Editing a Nanobody Against an Eel Chemokine-Like Protein

The target is a chemokine interleukin-8-like domain-containing protein from eels (Anguilliformes), or possibly one domain of it: MHNIWKCTMLVILLACGITAQLSKLRRPNKGTISCCQSVSKMPITYGVTGYKQQKANGRCVDAIIFYTEKGEVCSHPEAHWVKKKMNEVPMIP

The starting nanobody, numbered sequentially along its chain: QVQLQESGGGLVQAGGSLRLSCTYSGQTSDIAGLGWFRQAPGKERETVATIDVVARTTQYADAVKGRFTISRDNAKDTVYLEMNSLKPEDTAVYYCASLSDDNPEYTFSNWGQGTQVTVSS

Folding the sequences together gives this model.
Amino acid sequence: MHNIWKCTMLVILLACGITAQLSKLRRPNKGTISCCQSVSKMPITYGVTGYKQQKANGRCVDAIIFYTEKGEVCSHPEAHWVKKKMNEVPMIP
Amino acid sequence: QVQLQESGGGLVQAGGSLRLSCTYSGQTSDIAGLGWFRQAPGKERETVATIDVVARTTQYADAVKGRFTISRDNAKDTVYLEMNSLKPEDTAVYYCASLSDDNPEYTFSNWGQGTQVTVSS
């Protein structure tokens, strides 16, 4: 019991730390205006449920923000797959 | 389609440096990513370094981190691999490849012919 608990807690702490570092580029902070300051043309290969548009403003760039199984993804509005995906999923208000 | 051509390979002594070049042409506006890959005799092809052409973020294999640098000259449609502190283990055929944003498989799918790098001990 205690050894399993300690191993589980240690793994969770390491995973949380690693996940936080890895997700800095992908997930907006809760409660703050998060905007895409950069975009990628790299395709999303996992489930997408919707999108919203972001117009350039200050440090924020023109972007299509996809809602995905793994969180929000900042995509280049002119990428071919992005235009196609926008026709396959709804725009989210 | 994107065409890629590597150059700059050759024979170099351990500890030496080499710069590989890869020129790309064709539908270059569709490129989402560029990368360098290598295949040593008797081994599987492995990723060496990649660059996201819009976000400009880079990724490196652990074995080359701190020694190799991927960079891009957009004006020349060229991607480079600067290789420093070369080791005999870096001996391989090096390939340049691109990932297009309209590729239905979403993988690196356009490949150069490769350039041989040989590091002597």

Every structure and binding outcome here is computed rather than measured.

Problem: The binder's Asp101, in CDR3, rests against the target's Ala79 and His80 and hydrogen-bonds to both the side chain and backbone of His80. How would D101E change predicted engagement?

Solution: It weakens engagement sharply, and no reliable pose emerges. Glutamate keeps the charge but adds a methylene, so the site probably depends on aspartate's shorter reach.

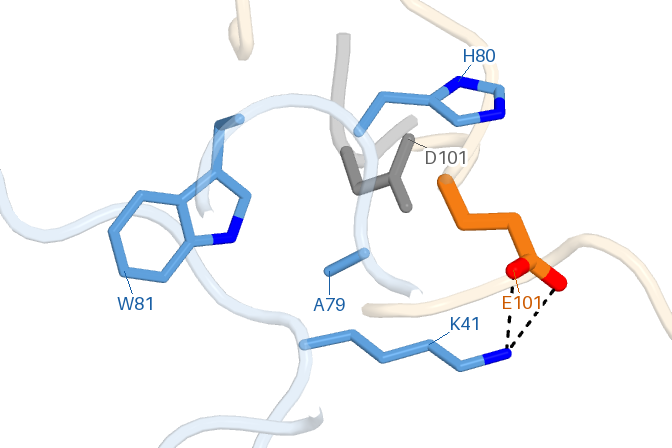
D101E near the target's Lys41, Ala79, His80 and Trp81, with the old side chain gray, the new one orange and the target blue. These views use one predicted model apiece and draw its polar contacts as dashes; the text counts only contacts that most of the models share.

Problem: In the binder's CDR1, Ile31 grazes the target's Lys41, while Ala32 sits against Lys41 and Met42. Does I31L+A32N strengthen predicted binding?

Solution: No, it gets much weaker, and the binder cannot be placed with confidence. A larger, polar asparagine may fit poorly where alanine's methyl lies, though either edit could be responsible.

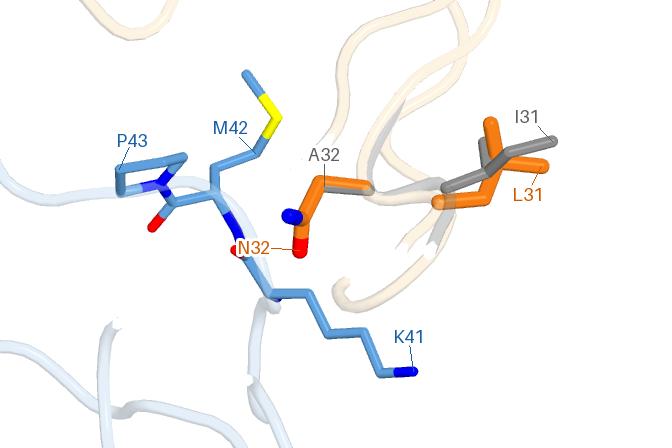
I31L+A32N overlaid on the baseline pose, near the target's Lys41, Met42 and Pro43.

Problem: In CDR2, the binder's Asp52 hydrogen-bonds to the target's Ser40, and its Val54 lies against the target's Val39, Lys41 and His76. Should D52Y+V54T be considered a predicted downgrade from the baseline?

Solution: Yes, a large one, with no dependable pose. Tyrosine puts a bulky ring in place of a compact hydrogen-bond acceptor, while threonine swaps a methyl for a hydroxyl. This mutant cannot separate their effects.

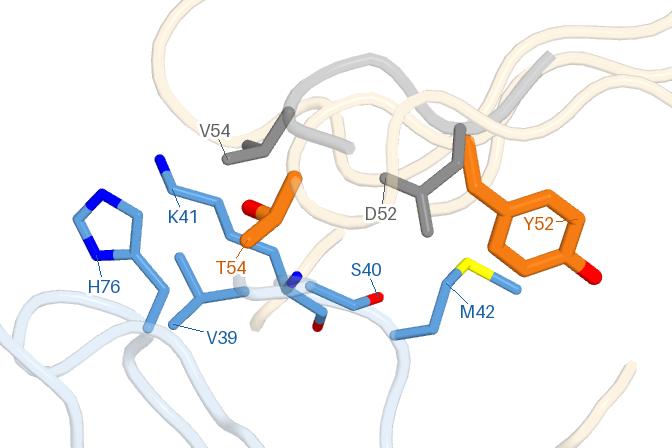
D52Y+V54T overlaid on the baseline pose, near the target's Val39, Ser40, Lys41 and His76.

Problem: The binder's Gly33, in CDR1, only brushes the target's Met42. Good or bad for predicted binding: G33S?

Solution: Good, by a wide margin, and this becomes the baseline. Ser33 packs against Met42 and the pose shifts, with the binder's Asp101 now making a backbone-to-backbone hydrogen bond with the target's Trp81. Serine plausibly fills a small gap and steadies a loop that glycine leaves flexible.

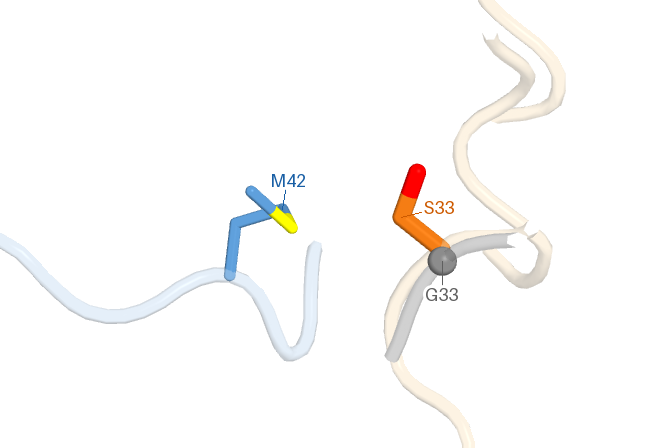
G33S beside the target's Met42.

Problem: The binder's Ser33 now meets the target's Met42, and its Asp101 engages the target's Ala79, His80 and Trp81. What does S33I+D101V do to predicted binding?

Solution: It weakens binding greatly. The binder adopts a different pose, with Ile33 against the target's Leu25 and Pro93, and Val101 against the target's Lys24. Valine cannot make aspartate's side-chain hydrogen bonds, and isoleucine may be too bulky beside Met42. Either could explain the move.

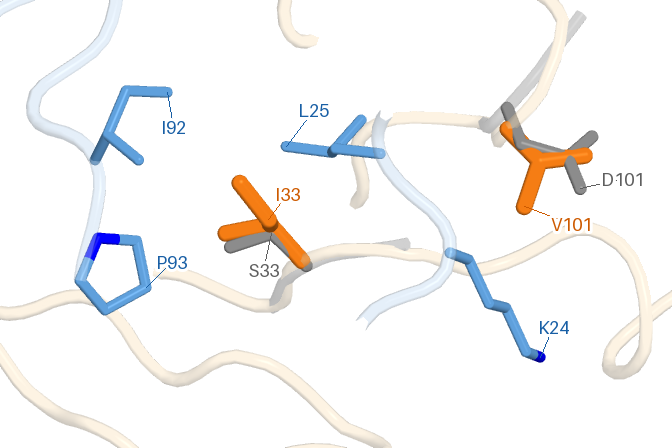
S33I+D101V near the target's Lys24, Leu25, Ile92 and Pro93, with the old binder overlaid on the new pose.

Problem: The binder's Ala32 touches the target's Lys41 and Met42, and neighboring Ser33 also touches Met42. How would A32V+S33N change predicted engagement?

Solution: It weakens engagement severely, leaving no trustworthy pose. Both side chains grow, which suggests that space here is tight, although we cannot tell which enlargement matters.

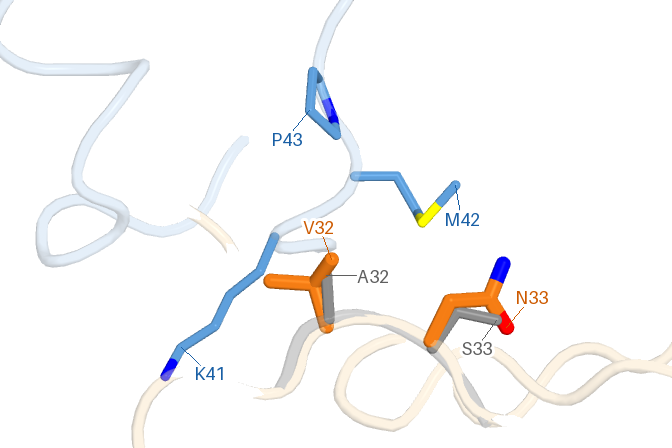
A32V+S33N overlaid on the baseline pose, near the target's Lys41, Met42 and Pro43.

Problem: The binder's Asp30, in CDR1, makes only glancing contact with the target's His80. Does D30S strengthen predicted binding?

Solution: No, it stays about the same, and the baseline keeps aspartate. Serine touches His80 just as lightly, so the negative charge here seems to contribute little.

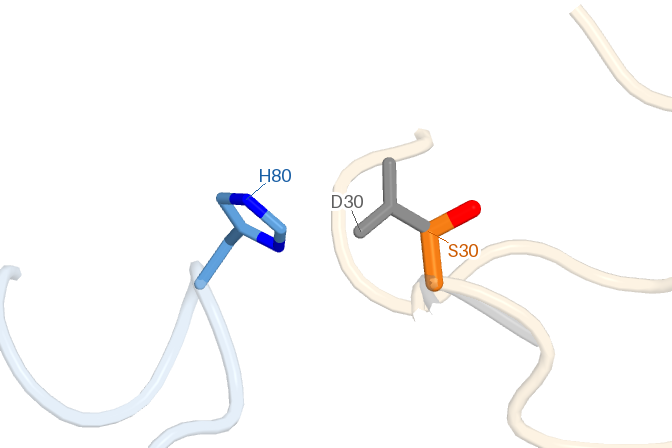
D30S beside the target's His80.

Problem: With Ser33 in place, the binder's Asp101 contacts the target's Ala79 and hydrogen-bonds to His80 and the Trp81 backbone. Is D101E a predicted downgrade in this setting?

Solution: Yes, a steep one. Glu101 still touches Ala79 and His80, hydrogen-bonds to the His80 backbone and forms a salt bridge with the target's Lys41. The binder's Asp102 also gains a hydrogen bond to His80. But position 101 loses its bonds to the His80 side chain and Trp81 backbone, and the new interactions apparently cannot replace that close fit.

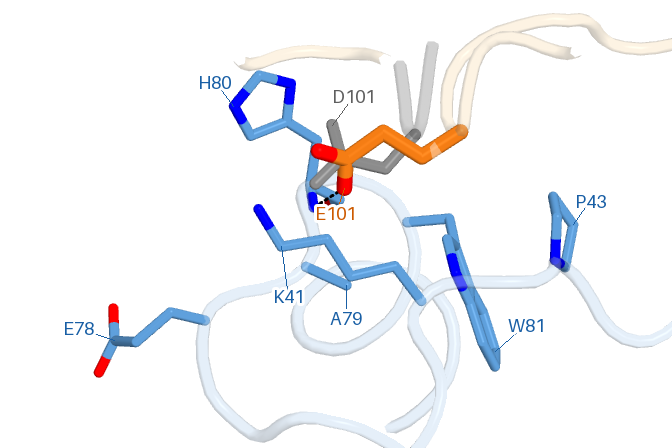
D101E among the target's Lys41, Ala79, His80 and Trp81.

Problem: The binder's Asp52 still hydrogen-bonds to the target's Ser40. Good or bad for predicted binding: D52Y alone?

Solution: Very bad, and no convincing pose is found. Tyrosine is enough to do the damage without an edit at position 54. It probably breaks the Ser40 bond, crowds the site, or both.

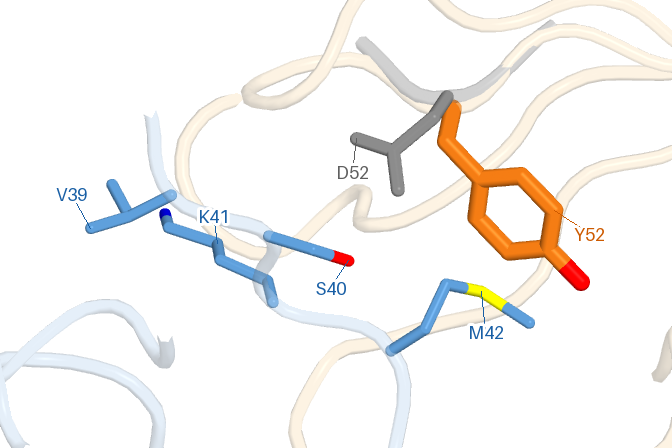
D52Y overlaid on the baseline pose, near the target's Val39, Ser40, Lys41 and Met42.

Problem: The binder's Asp30 skims the target's His80, while its Tyr106, in CDR3, lies on the target's Pro43 and Thr45. What does D30A+Y106K do to predicted binding?

Solution: It weakens binding drastically, and the placement becomes uncertain. Since position 30 tolerates serine, suspicion falls on lysine, whose positive charge may be unwelcome on this uncharged patch. Neither edit is tested alone, however.

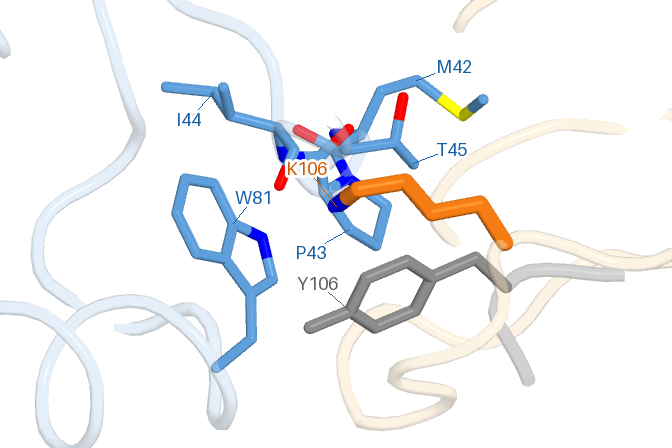
Y106K from D30A+Y106K, overlaid on the baseline pose near the target's Pro43 and Thr45.

Problem: The binder's Leu99, in CDR3, nestles against the target's Met42. How would L99F change predicted engagement?

Solution: It weakens engagement. Phe99 reaches the target's Pro43 as well as Met42, but the binder's Asp101 loses its backbone bond with the target's Trp81. The larger ring may nudge the loop out of position, gaining one contact at the cost of a more useful one.

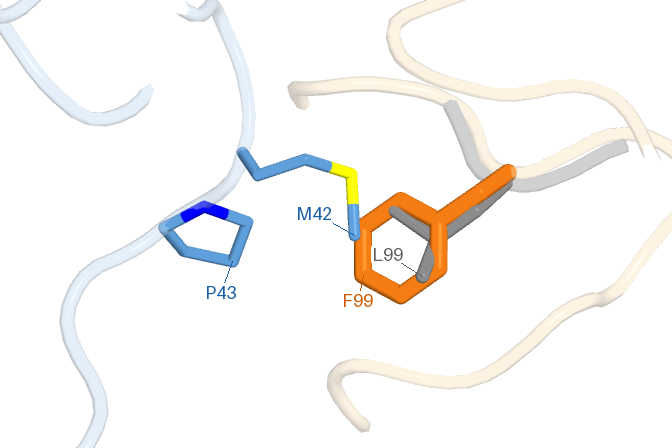
L99F beside the target's Met42 and Pro43.

Problem: The binder's Val54 contacts the target's Val39, Lys41 and His76, and its Leu99 contacts the target's Met42. Does V54I+L99F strengthen predicted binding?

Solution: No, it gets far weaker. Phe99 again adds Pro43, and the Trp81 bond again disappears. Ile54 keeps Val39 and Lys41 but loses His76. The drop exceeds that of L99F alone, suggesting that extra bulk at position 54 carries its own cost.

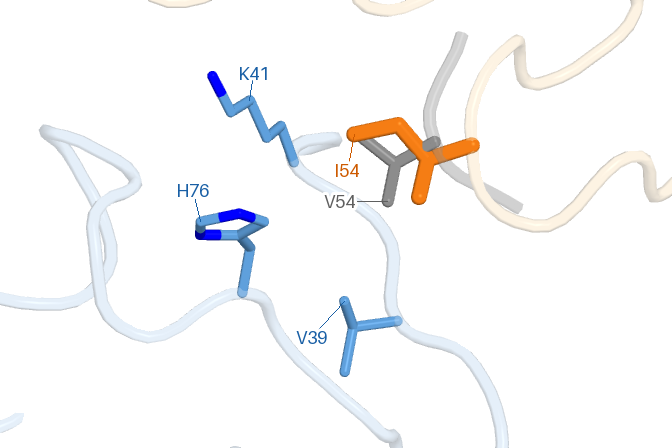
V54I from V54I+L99F, beside the target's Val39, Lys41 and His76.

Problem: The binder's Asp52 bonds to the target's Ser40, and its Asp101 to the target's His80 and Trp81. Would D52S+D101E count as a predicted downgrade?

Solution: Yes, a major one, without a credible pose. D101E is already very costly alone, probably because of its extra length, so we learn little about serine at position 52.

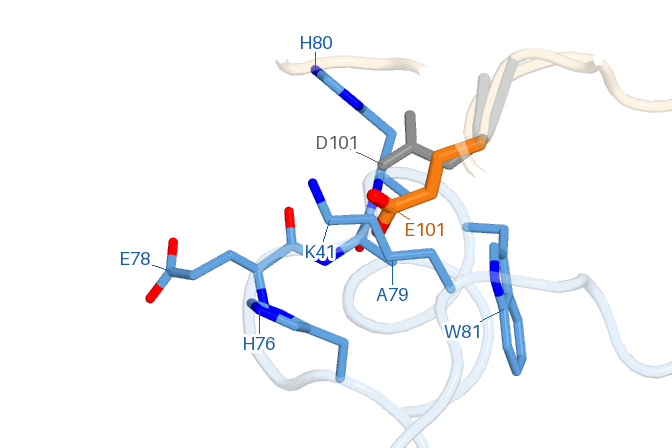
D101E from D52S+D101E, overlaid on the baseline pose near the target's Ala79, His80 and Trp81.

Problem: The binder's Asp30 lies just within reach of the target's His80. Good or bad for predicted binding: D30E?

Solution: Neither, and the baseline stands. The longer glutamate does settle against His80, but to no evident benefit. With serine also neutral, position 30 looks peripheral.

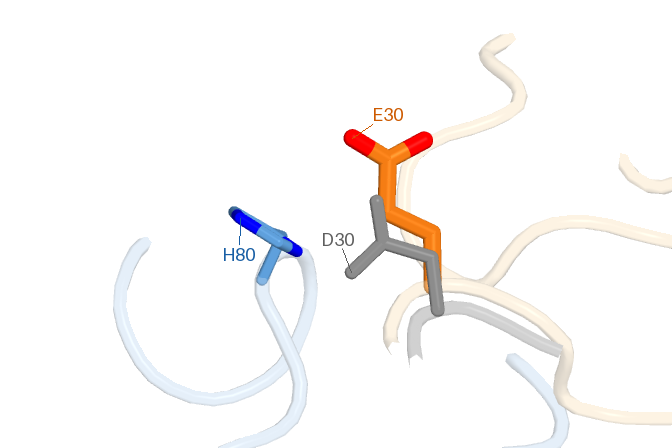
D30E beside the target's His80.

Problem: The binder's Val54 sits among the target's Val39, Lys41 and His76. What does V54F do to predicted binding?

Solution: It weakens binding. Phe54 keeps Lys41 and His76 but loses Val39, and a new salt bridge from the binder's Asp101 to Lys41 does not make up the difference. As with isoleucine, a larger side chain seems to fit this spot less well.

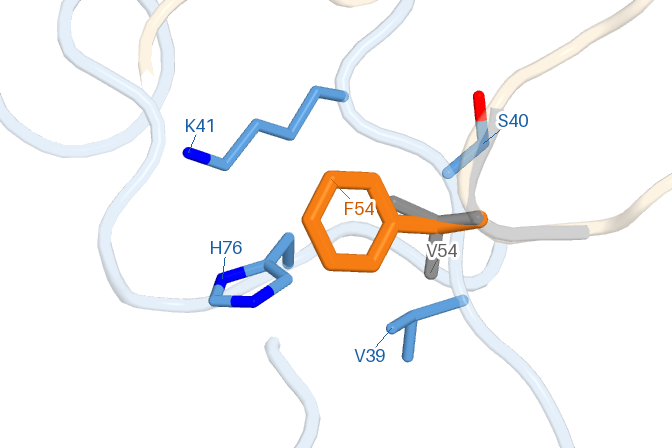
V54F near the target's Val39, Lys41 and His76, with the old binder overlaid on the new pose.

Problem: The binder's Tyr106 covers the target's Pro43 and Thr45. How would Y106L change predicted engagement?

Solution: It strengthens engagement, and Leu106 joins Ser33 in the baseline. Leucine touches the same two residues, so the contacts do not explain the gain. Perhaps a smaller side chain is easier to accommodate here.

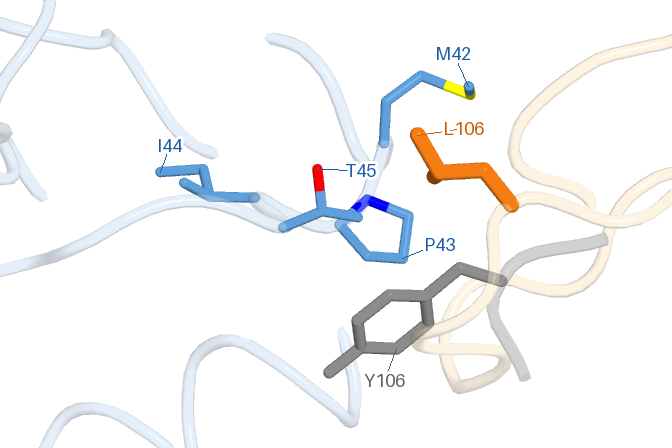
Y106L beside the target's Pro43 and Thr45.

Problem: The binder's Leu99 continues to rest on the target's Met42. Does L99I strengthen predicted binding?

Solution: No, it gets weaker, although Ile99 still touches Met42. Isoleucine is the same size but branches nearer the backbone. Taken with phenylalanine, this suggests that leucine's particular shape matters.

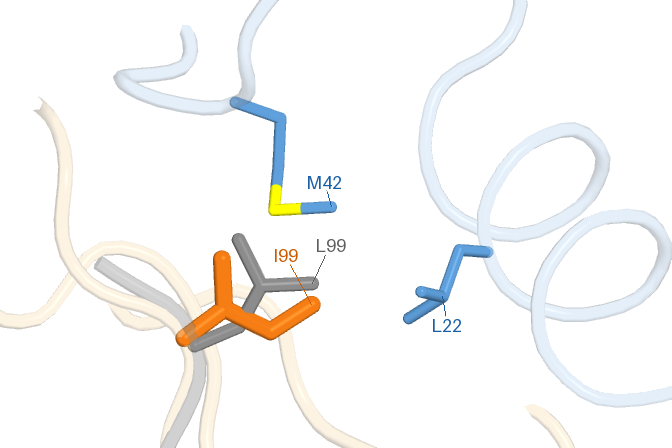
L99I near the target's Leu22 and Met42, with the old binder overlaid on the new pose.

Problem: The binder's Val54 meets the target's Val39, Lys41 and His76, and its Leu106 meets the target's Pro43 and Thr45. Is V54T+L106G a predicted downgrade from the baseline?

Solution: No, an upgrade, and both edits are carried forward. Thr54 contacts only Val39, Gly106 hardly reaches Pro43 and Thr45, and the binder's Leu99 gains contact with Pro43. Removing bulk at position 106 may let CDR3 settle closer, while threonine preserves valine's compact shape. Neither edit can be credited alone.

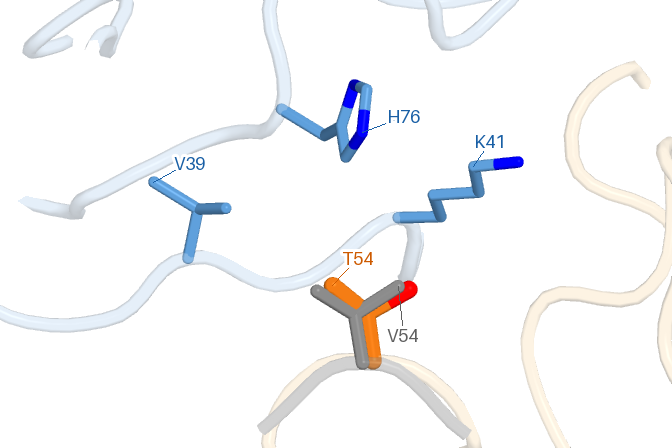
V54T from V54T+L106G, beside the target's Val39, Lys41 and His76.

Problem: The binder's Asp102, in CDR3, leans on the target's His80. Good or bad for predicted binding: D102S?

Solution: Neither, so the baseline keeps Asp102. Serine maintains the His80 contact, which suggests that this position does not need a carboxylate.

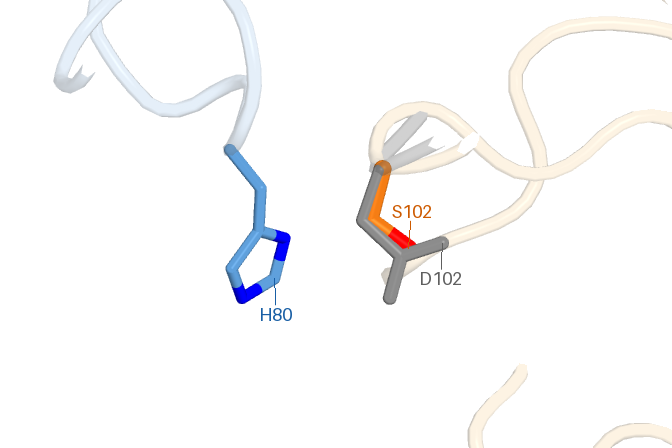
D102S beside the target's His80.

The best design overall carries G33S+V54T+Y106G. It has a confidently modelled interface and is predicted to bind far better than the starting nanobody.

Its sequence: QVQLQESGGGLVQAGGSLRLSCTYSGQTSDIASLGWFRQAPGKERETVATIDVTARTTQYADAVKGRFTISRDNAKDTVYLEMNSLKPEDTAVYYCASLSDDNPEGTFSNWGQGTQVTVSS

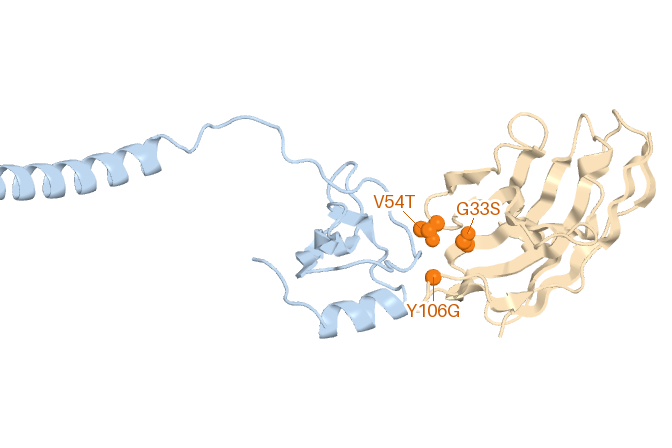
The final complex, with the target pale blue, the binder pale orange and side chains that differ from the start as orange spheres.

What does this target want from a binder? The predictions favor a close fit to two neighboring regions: the loop from Val39 to Pro43, and the turn into a helix at Ala79, His80 and Trp81.

Along the target's loop, they favor compact binder residues. Ala32 lies against Lys41 and Met42, and serine at position 33 gives the largest single gain. Asp52 hydrogen-bonds to Ser40, Thr54 contacts Val39, and Leu99 supplies a well-shaped hydrophobic side chain for Met42 and Pro43. The binder's backbone contributes too, with hydrogen bonds from Ser29 to Lys41 and from Ala55 to Val39.

At the helix, they favor aspartate at binder position 101, which bonds to the target's His80 and Trp81 and fares far better than glutamate. Binder positions 30 and 102 tolerate the single edits tried, and position 106 does well with leucine or, alongside Thr54, glycine.

The predictions disfavor tyrosine at 52, larger side chains at 54, and phenylalanine or isoleucine at 99. Enlarging Ala32 or Ser33 and placing lysine at 106 also look risky, though those edits appear only in pairs. An added contact or salt bridge is no guarantee of better predicted binding, especially when the hydrogen bonds around Asp101 are lost in exchange.